The target is the probable nitrogen regulatory protein P-II from Pseudomonadota: MPNTHPCKLVVIIAEEALEGPLAKDVMALGAHGYTVSDVRGCGSHGMRSGVWDADSSIRMEILCDADTSLAITRHVEDAYFRNYAMVTYVADVGVLRPEKFVR

The starting design is a helical minibinder of 86 residues: SAVDRFAQFIMQLFRDIGQAVKASAELREATRENLKEVVRAFFGGNYDEAKRLIADHLSDLIARVKDPANREALKRLKAAAEAYRN

Co-folded model of the target and the binder:
Amino acid sequence: MPNTHPCKLVVIIAEEALEGPLAKDVMALGAHGYTVSDVRGCGSHGMRSGVWDADSSIRMEILCDADTSLAITRHVEDAYFRNYAMVTYVADVGVLRPEKFVR
Amino acid sequence: SAVDRFAQFIMQLFRDIGQAVKASAELREATRENLKEVVRAFFGGNYDEAKRLIADHLSDLIARVKDPANREALKRLKAAAEAYRN
Repeated sequence: MPNTHPCKLVVIIAEEALEGPLAKDVMALGAHGYTVSDVRGCGSHGMRSGVWDADSSIRMEILCDADTSLAITRHVEDAYFRNYAMVTYVADVGVLRPEKFVR
Repeated sequence: SAVDRFAQFIMQLFRDIGQAVKASAELREATRENLKEVVRAFFGGNYDEAKRLIADHLSDLIARVKDPANREALKRLKAAAEAYRN
């Protein structure tokens, strides 16, 4: 079986307009990259962010080490949660080639 | 804080704009694009630019929205945006 290394997956679901600032922030905080997809939710993301319908949301995924994940989640809480509806969570995952996502 | 209050003002303003242009896919999309530019200006610290982008967009919407009640709402939103002190 292939070796996997412990890694963090940070997920941010947010208003589409926040993609630019979020991408800049996560890279500055130590992310080696990120993936963005357009998402639809049942009323929560669009309605909670408050502009219009739910199909204006994005899901940003960041694979990173624990220190970077903490920096990102603390920053998003400090800079975004007060004023923007979003969902942020961290998962523990195993990656096959960790050097591309950590350090 | 003053920056937090401005961010909250922007988000509520765009919710209200969204309601006023709900019937037009074209105007909803233009508003979505404008919000992206406003957010970019806001996070760059360019608050006067953010206000100018908002006011210019509202002027365009006022010229294009036909429903009298929605047009009046947009005029009030433009006045509120122009009067906002950050």

The site has two sides. Binder helix 1 meets a target loop carrying Arg82, Asn83 and Tyr84. Binder helix 2 lies along the target's helical residues Glu16, Ala17, Leu18 and Pro21, reaching the loop residue Trp52 at one end and Tyr80 and Tyr84 at the other.

All structures and changes in binding here are computed predictions, unconfirmed by measurement. Each candidate adds a substitution to the current lead, which at first is the starting design.

## Candidate 1

Problem: If p.Phe14Met is the only difference from the current lead, does binding stay the same?

Solution: No, it is predicted to decrease. Phe14, on binder helix 1, only grazes target Val51 and Trp52, and the methionine variant cannot be placed reliably on the target. The ring may help support the binder's own fold, but its faint target contacts do not explain the loss.

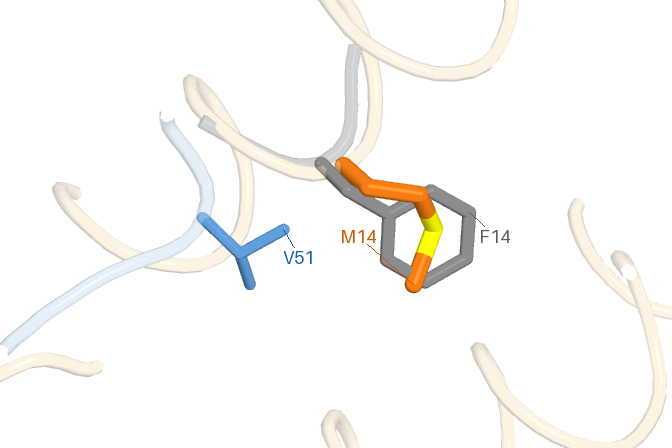
The p.Phe14Met variant is laid onto the lead's pose near target Val51, with the old side chain gray, the new one orange and the target blue. Each close-up shows one of several predicted models, with close polar atoms joined by dashes; only those that persist from model to model count as bonds in the text.

## Candidate 2

Problem: Explain briefly how p.Thr31Leu changes binding.

Solution: It severely erodes predicted binding. Thr31, on binder helix 2, rests against target Trp52, whereas leucine yields no trustworthy complex. Although leucine often pairs well with tryptophan, a larger, wholly nonpolar side chain appears to fit poorly here.

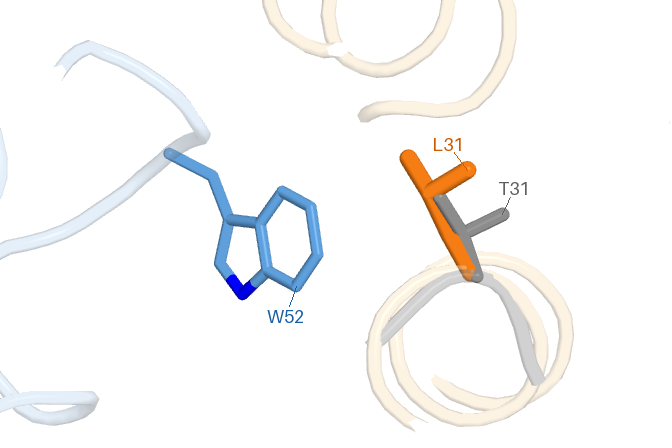
The p.Thr31Leu variant is overlaid on the lead's pose beside target Trp52.

## Candidate 3

Problem: Does the p.Lys36Asn variant bind more tightly or more loosely than the current lead?

Solution: Far more loosely, by prediction. Lys36, on binder helix 2, lies against target Glu16 and Ala17 and forms a salt bridge with the glutamate. With asparagine, the binder's placement is uncertain. A short, neutral amide probably lacks both the reach and the charge that suit this acidic spot.

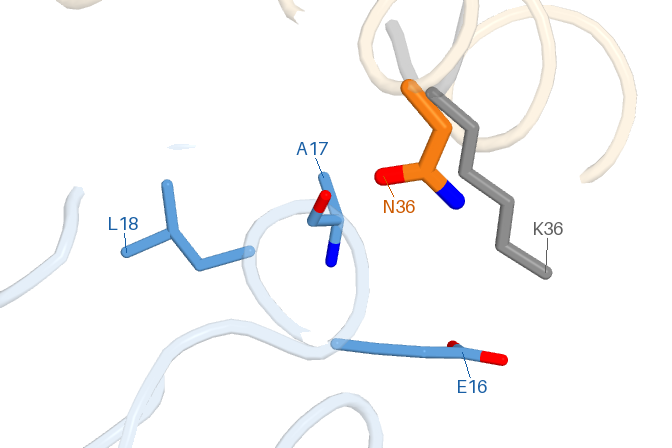
The p.Lys36Asn variant is superimposed on the lead's pose by target Glu16, Ala17 and Leu18.

## Candidate 4

Problem: Suppose p.Lys36Ala is present. Does the design become a poorer binder?

Solution: Yes, it is expected to be poorer. Alanine cannot reproduce the lysine's salt bridge to target Glu16, and again no dependable pose emerges. The penalty is smaller than with asparagine, perhaps because alanine is better at maintaining a helix.

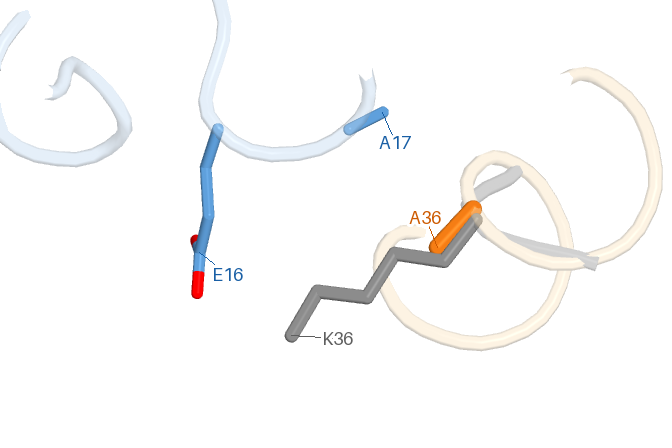
The p.Lys36Ala variant is set onto the lead's pose next to target Glu16 and Ala17.

## Candidate 5

Problem: Does p.Ala7Ser impair binding?

Solution: Yes, modelled binding is greatly impaired. The methyl group of Ala7, on binder helix 1, sits against target Asn83, and the serine variant has no well-defined placement. An added hydroxyl may crowd this close contact, or lose its water without finding a hydrogen-bond partner.

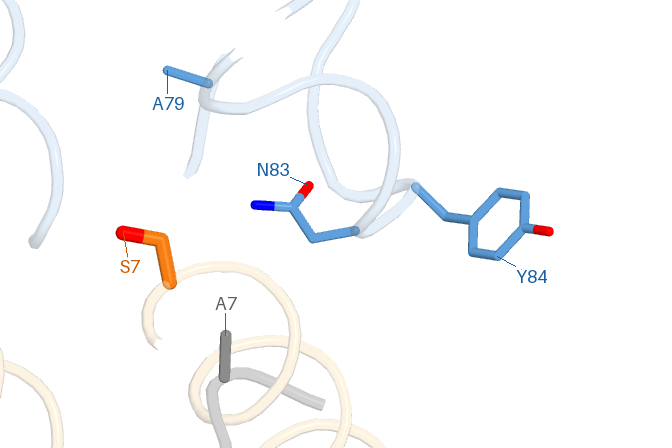
The p.Ala7Ser substitution appears with target Ala79, Asn83 and Tyr84.

## Candidate 6

Problem: With p.Thr31Asn as the sole change, does binding remain the same?

Solution: No, it is predicted to increase, and this candidate becomes the current lead. Threonine leans on target Trp52, while asparagine keeps no lasting contact with the target, so the contacts do not explain the gain. Taken with the leucine result, it suggests that binder position 31 prefers a compact polar group.

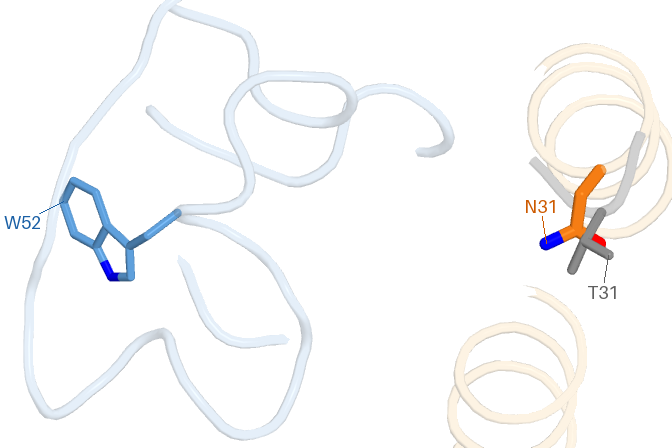
The p.Thr31Asn substitution is shown beside target Trp52.

## Candidate 7

Problem: What does p.Gln8His do to binding?

Solution: It weakens computed binding. Gln8, on binder helix 1, hydrogen-bonds to target Asn83. Histidine still touches that residue but loses the bond, plausibly because a rigid ring cannot aim its polar atoms as freely as glutamine's flexible side chain can.

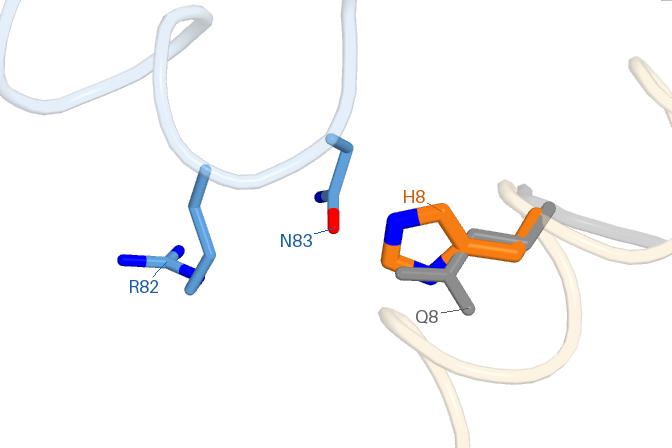
The p.Gln8His substitution is drawn with target Arg82 and Asn83.

## Candidate 8

Problem: Is binding tighter or looser with p.Arg15Leu than in the current lead?

Solution: Much looser, according to the prediction. Arg15, on binder helix 1, merely brushes target Ser49, and the leucine variant gives no credible pose. So light a contact does not account for so large a loss. The positive charge may matter more broadly, either to the binder's fold or near the site's acidic residues.

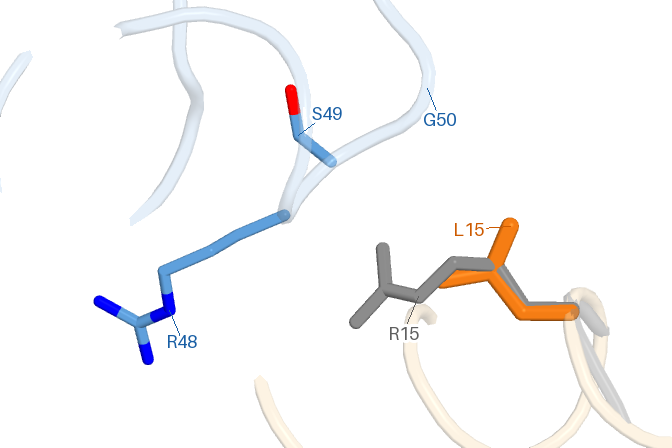
The p.Arg15Leu variant is laid over the lead's pose near target Arg48, Ser49 and Gly50.

## Candidate 9

Problem: Suppose the design carries p.Met11Asn. Is it a poorer binder?

Solution: No, it is predicted to be a better one, and Asn11 joins Asn31 in the current lead. Met11, on binder helix 1, lies against target Tyr84, whereas asparagine hydrogen-bonds to the backbone of target Asn83. A short amide seems well suited to this loop, where the main chain offers a polar partner.

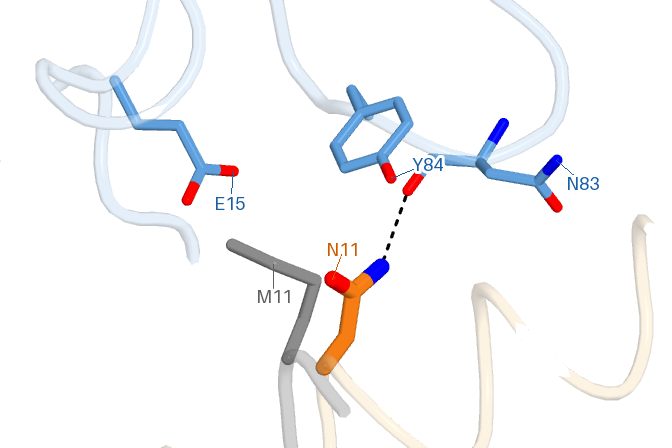
The p.Met11Asn substitution is seen among target Glu15, Asn83 and Tyr84.

## Candidate 10

Problem: Is binding impaired by p.Arg40Asn?

Solution: No, predicted binding is essentially intact, and the current lead keeps its arginine. Arg40, on binder helix 2, has no consistent target partner, and asparagine only skims target Gly20 and Pro21. The position probably lies at the rim, where neither side chain contributes much.

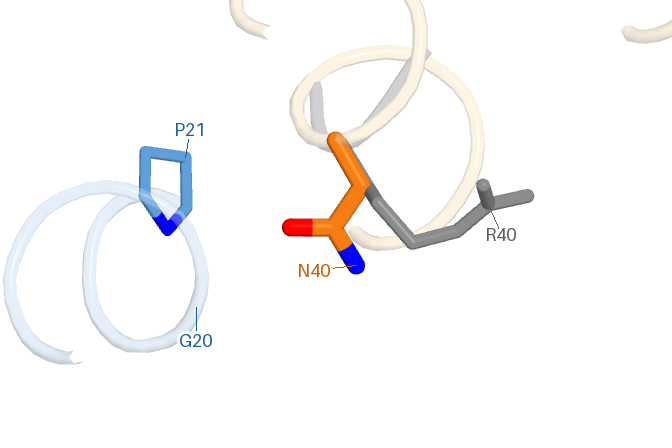
The p.Arg40Asn substitution is pictured with target Gly20 and Pro21.

## Candidate 11

Problem: If only p.Leu35Ile separates a candidate from the current lead, is binding unchanged?

Solution: No, it is expected to fall. Leu35, on binder helix 2, rests on target Ala17, while isoleucine meets target Trp52 instead. Elsewhere, binder Arg15 gains contact with target Gly50, and binder Asp4 loses its packing against target Asn83. Isoleucine branches closer to the backbone, which may shift how the whole binder sits.

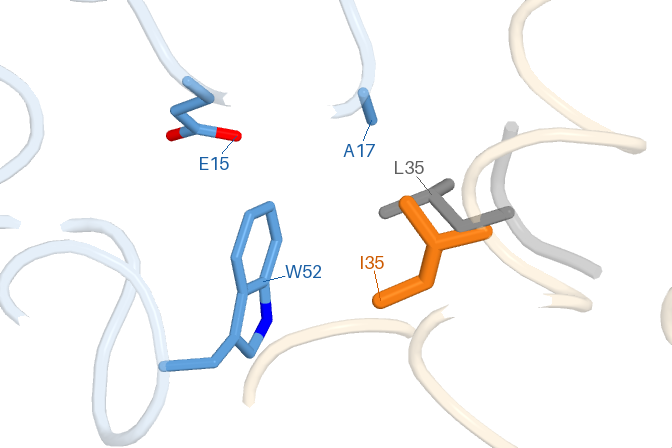
The p.Leu35Ile substitution is shown with target Glu15, Ala17 and Trp52.

## Candidate 12

Problem: Describe briefly the effect of p.Ala7Gly on binding.

Solution: It sharply reduces predicted binding. Glycine gives up alanine's contact with target Asn83, and binder Asp4 also stops packing there. Losing the methyl group likely leaves a gap and loosens helix 1. Since serine also fares badly, the position appears closely matched to alanine.

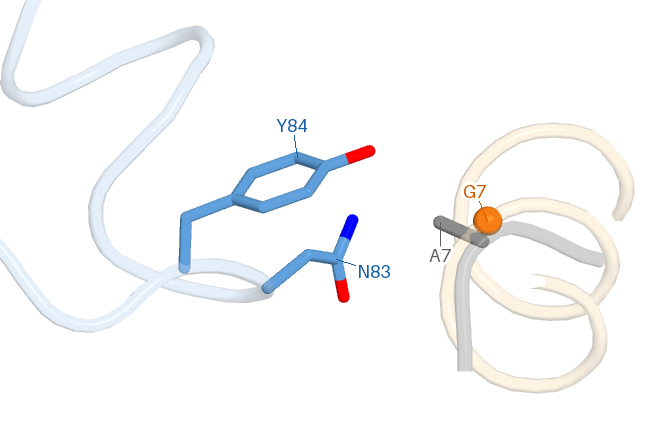
The p.Ala7Gly substitution appears next to target Asn83 and Tyr84.

## Candidate 13

Problem: Does the p.Phe43Leu variant hold the target more tightly or more loosely than the current lead does?

Solution: More loosely, as modelled. Phe43, on binder helix 2, nestles among target Leu18, Pro21, Tyr80 and Tyr84. Leucine reaches only Pro21, and binder Val39 loses its own contact with that proline. The broad aromatic ring seems to fill this hydrophobic patch in a way the smaller side chain cannot.

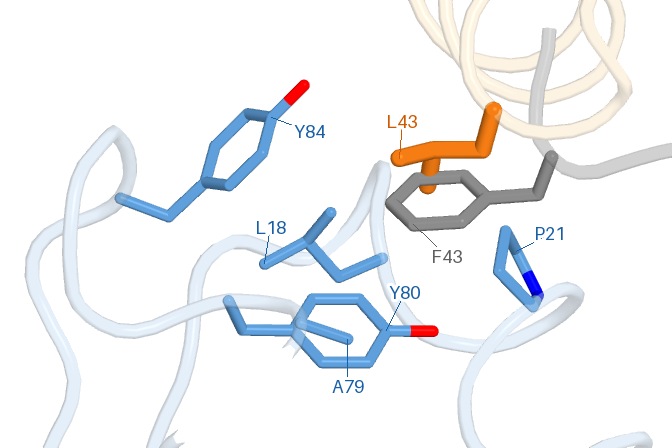
The p.Phe43Leu substitution is drawn amid target Leu18, Pro21, Tyr80 and Tyr84.

## Candidate 14

Problem: Suppose p.Ala79Gln is introduced into the binder. Does it become a poorer one?

Solution: No, it is predicted to bind about as well, and the substitution is not kept. On binder helix 4, neither alanine nor glutamine steadily engages the target. Binder Phe14 gains packing against target Val51, as does binder Leu35 against target Trp52, but these additions bring no clear benefit.

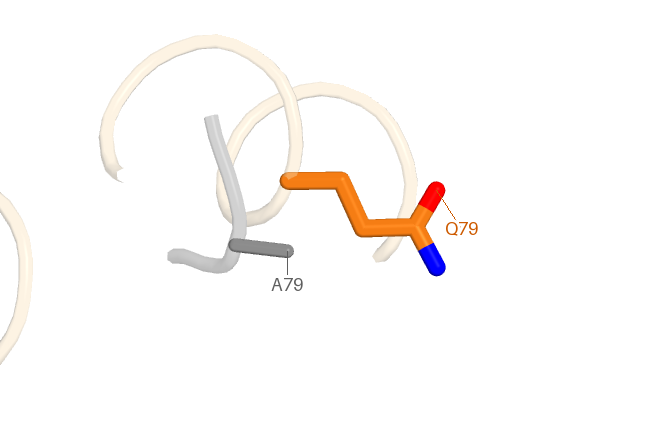
The binder's p.Ala79Gln substitution is shown with no target residue near enough to draw.

## Candidate 15

Problem: Does p.Phe42Asn harm binding?

Solution: Yes, computed binding suffers. Phe42, on binder helix 2, makes glancing contact with target Tyr84. Asparagine has no stable target contact, and binder Val39 no longer packs against target Pro21. The ring may therefore act indirectly, bracing the part of the helix that faces the hydrophobic patch.

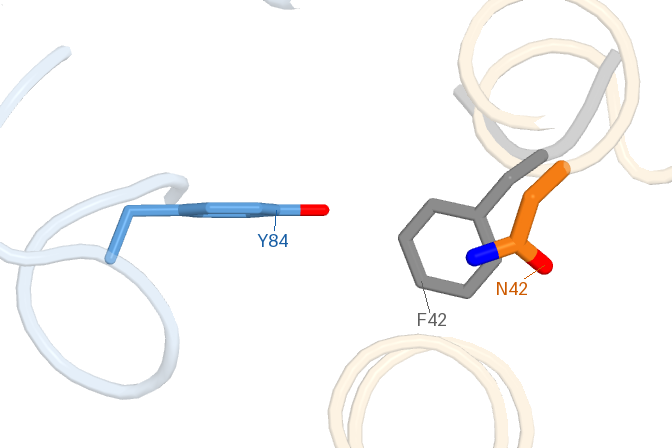
The p.Phe42Asn substitution is pictured near target Tyr84.

## Candidate 16

Problem: If p.Asn11Gln is the only change to the current lead, does binding hold steady?

Solution: No, it is predicted to drop steeply. Glutamine retains the hydrogen bond to the backbone of target Asn83 and adds packing against target Tyr84, so the contacts alone do not explain the result. Its extra methylene group might make the same bond possible only with strain.

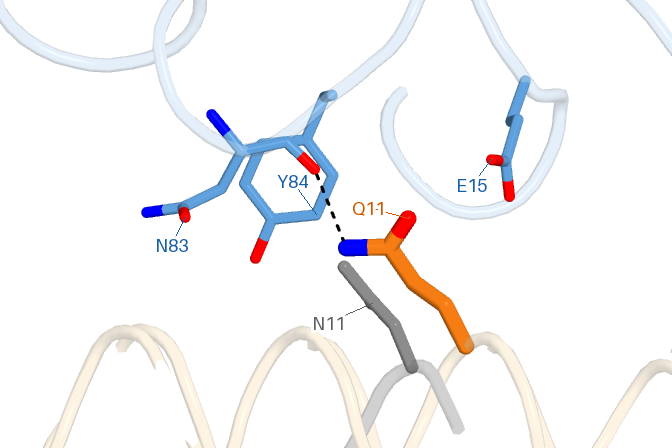
The p.Asn11Gln substitution is displayed with target Glu15, Asn83 and Tyr84.

## Candidate 17

Problem: State how p.Arg32Lys affects binding.

Solution: It leaves predicted binding about as it is, so arginine stays. In the current lead, Arg32 on helix 2 only just reaches target Glu16, while lysine forms a salt bridge with it. Both side chains are positive, and a closer pairing may add little once the cost of displacing water is paid.

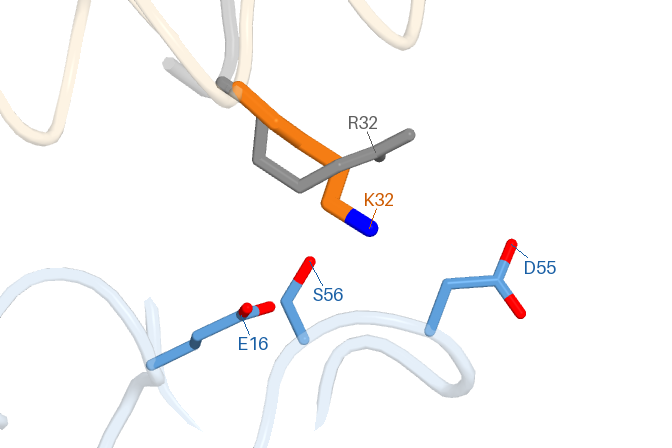
The p.Arg32Lys substitution is seen with target Glu16, Asp55 and Ser56.

## Candidate 18

Problem: Compared with the current lead, does the p.Asn11Pro variant bind more tightly or more loosely?

Solution: It is expected to bind far more loosely. Proline touches target Tyr84 but loses the bond to the backbone of target Asn83. Binder Asp4 also loses its packing against target Arg82 and Asn83, along with its hydrogen bond to the latter. Lacking a backbone amide hydrogen, proline probably distorts helix 1 and spreads the damage along it.

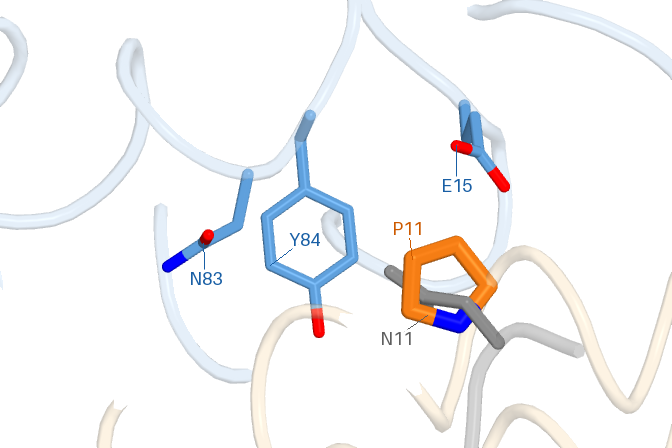
The p.Asn11Pro substitution appears alongside target Glu15, Asn83 and Tyr84.

## Candidate 19

Problem: Suppose p.Leu35Lys is present. Does that make the design a poorer binder?

Solution: No, it is predicted to be a better one, and it becomes the current lead. Lysine preserves leucine's contact with target Ala17 and adds salt bridges to target Glu15 and Asp55. Its unbranched hydrocarbon stem seems to supply the packing that isoleucine loses, while its charged tip reaches the acids. Binder Glu33 now lies near the similarly charged target Glu16, but any repulsion is apparently outweighed.

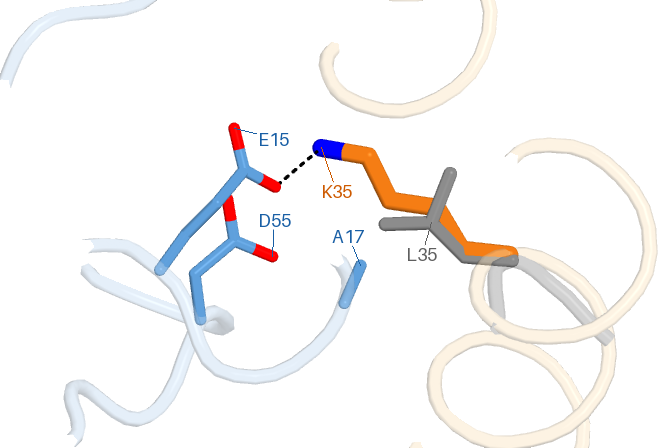
The p.Leu35Lys substitution is shown among target Glu15, Ala17 and Asp55.

## The resulting design

The best design overall carries p.Met11Asn/p.Thr31Asn/p.Leu35Lys. It is predicted to bind far better than the starting design, and its interface is modelled with confidence.

Its sequence is: SAVDRFAQFINQLFRDIGQAVKASAELREANRENKKEVVRAFFGGNYDEAKRLIADHLSDLIARVKDPANREALKRLKAAAEAYRN

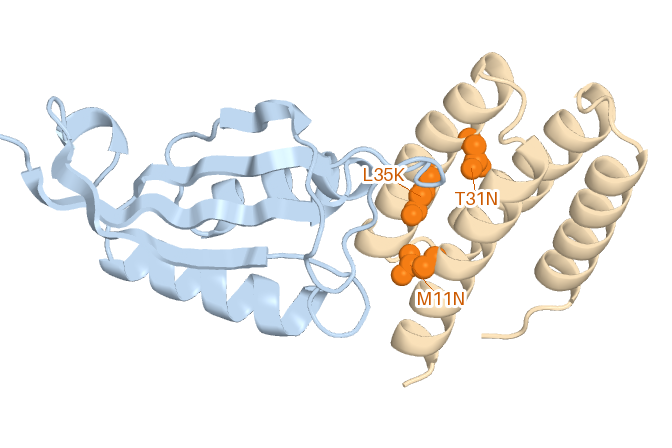
The whole final complex is shown with the target pale blue, the binder pale orange and the side chains of p.Met11Asn/p.Thr31Asn/p.Leu35Lys as orange spheres.

## What this target wants

Against the target loop from Arg82 to Tyr84, the predictions favor an unbroken helix 1 with precisely sized side chains. Binder position 7 does best with alanine, position 8 with a hydrogen-bonding glutamine, and position 11 with asparagine, which in the final complex both bonds to the backbone of target Asn83 and touches Tyr84. Binder Asp4 adds a salt bridge to target Arg82, although no candidate tests it directly.

Along helix 2, the predictions favor lysines at binder positions 35 and 36, facing target Glu15, Asp55 and Glu16, and an aromatic ring at position 43 for the patch formed by target Leu18, Pro21, Tyr80 and Tyr84. They also favor asparagine at binder position 31 and keeping binder Phe14, Arg15 and Phe42, even though these make little or no direct contact. Binder positions 32, 40 and 79 tolerate the substitutions tried.

The changes to avoid in the binder, by these predictions, are serine or glycine at 7, histidine at 8, glutamine or proline at 11, leucine at 15, 31 or 43, isoleucine at 35, and a short neutral side chain at 36.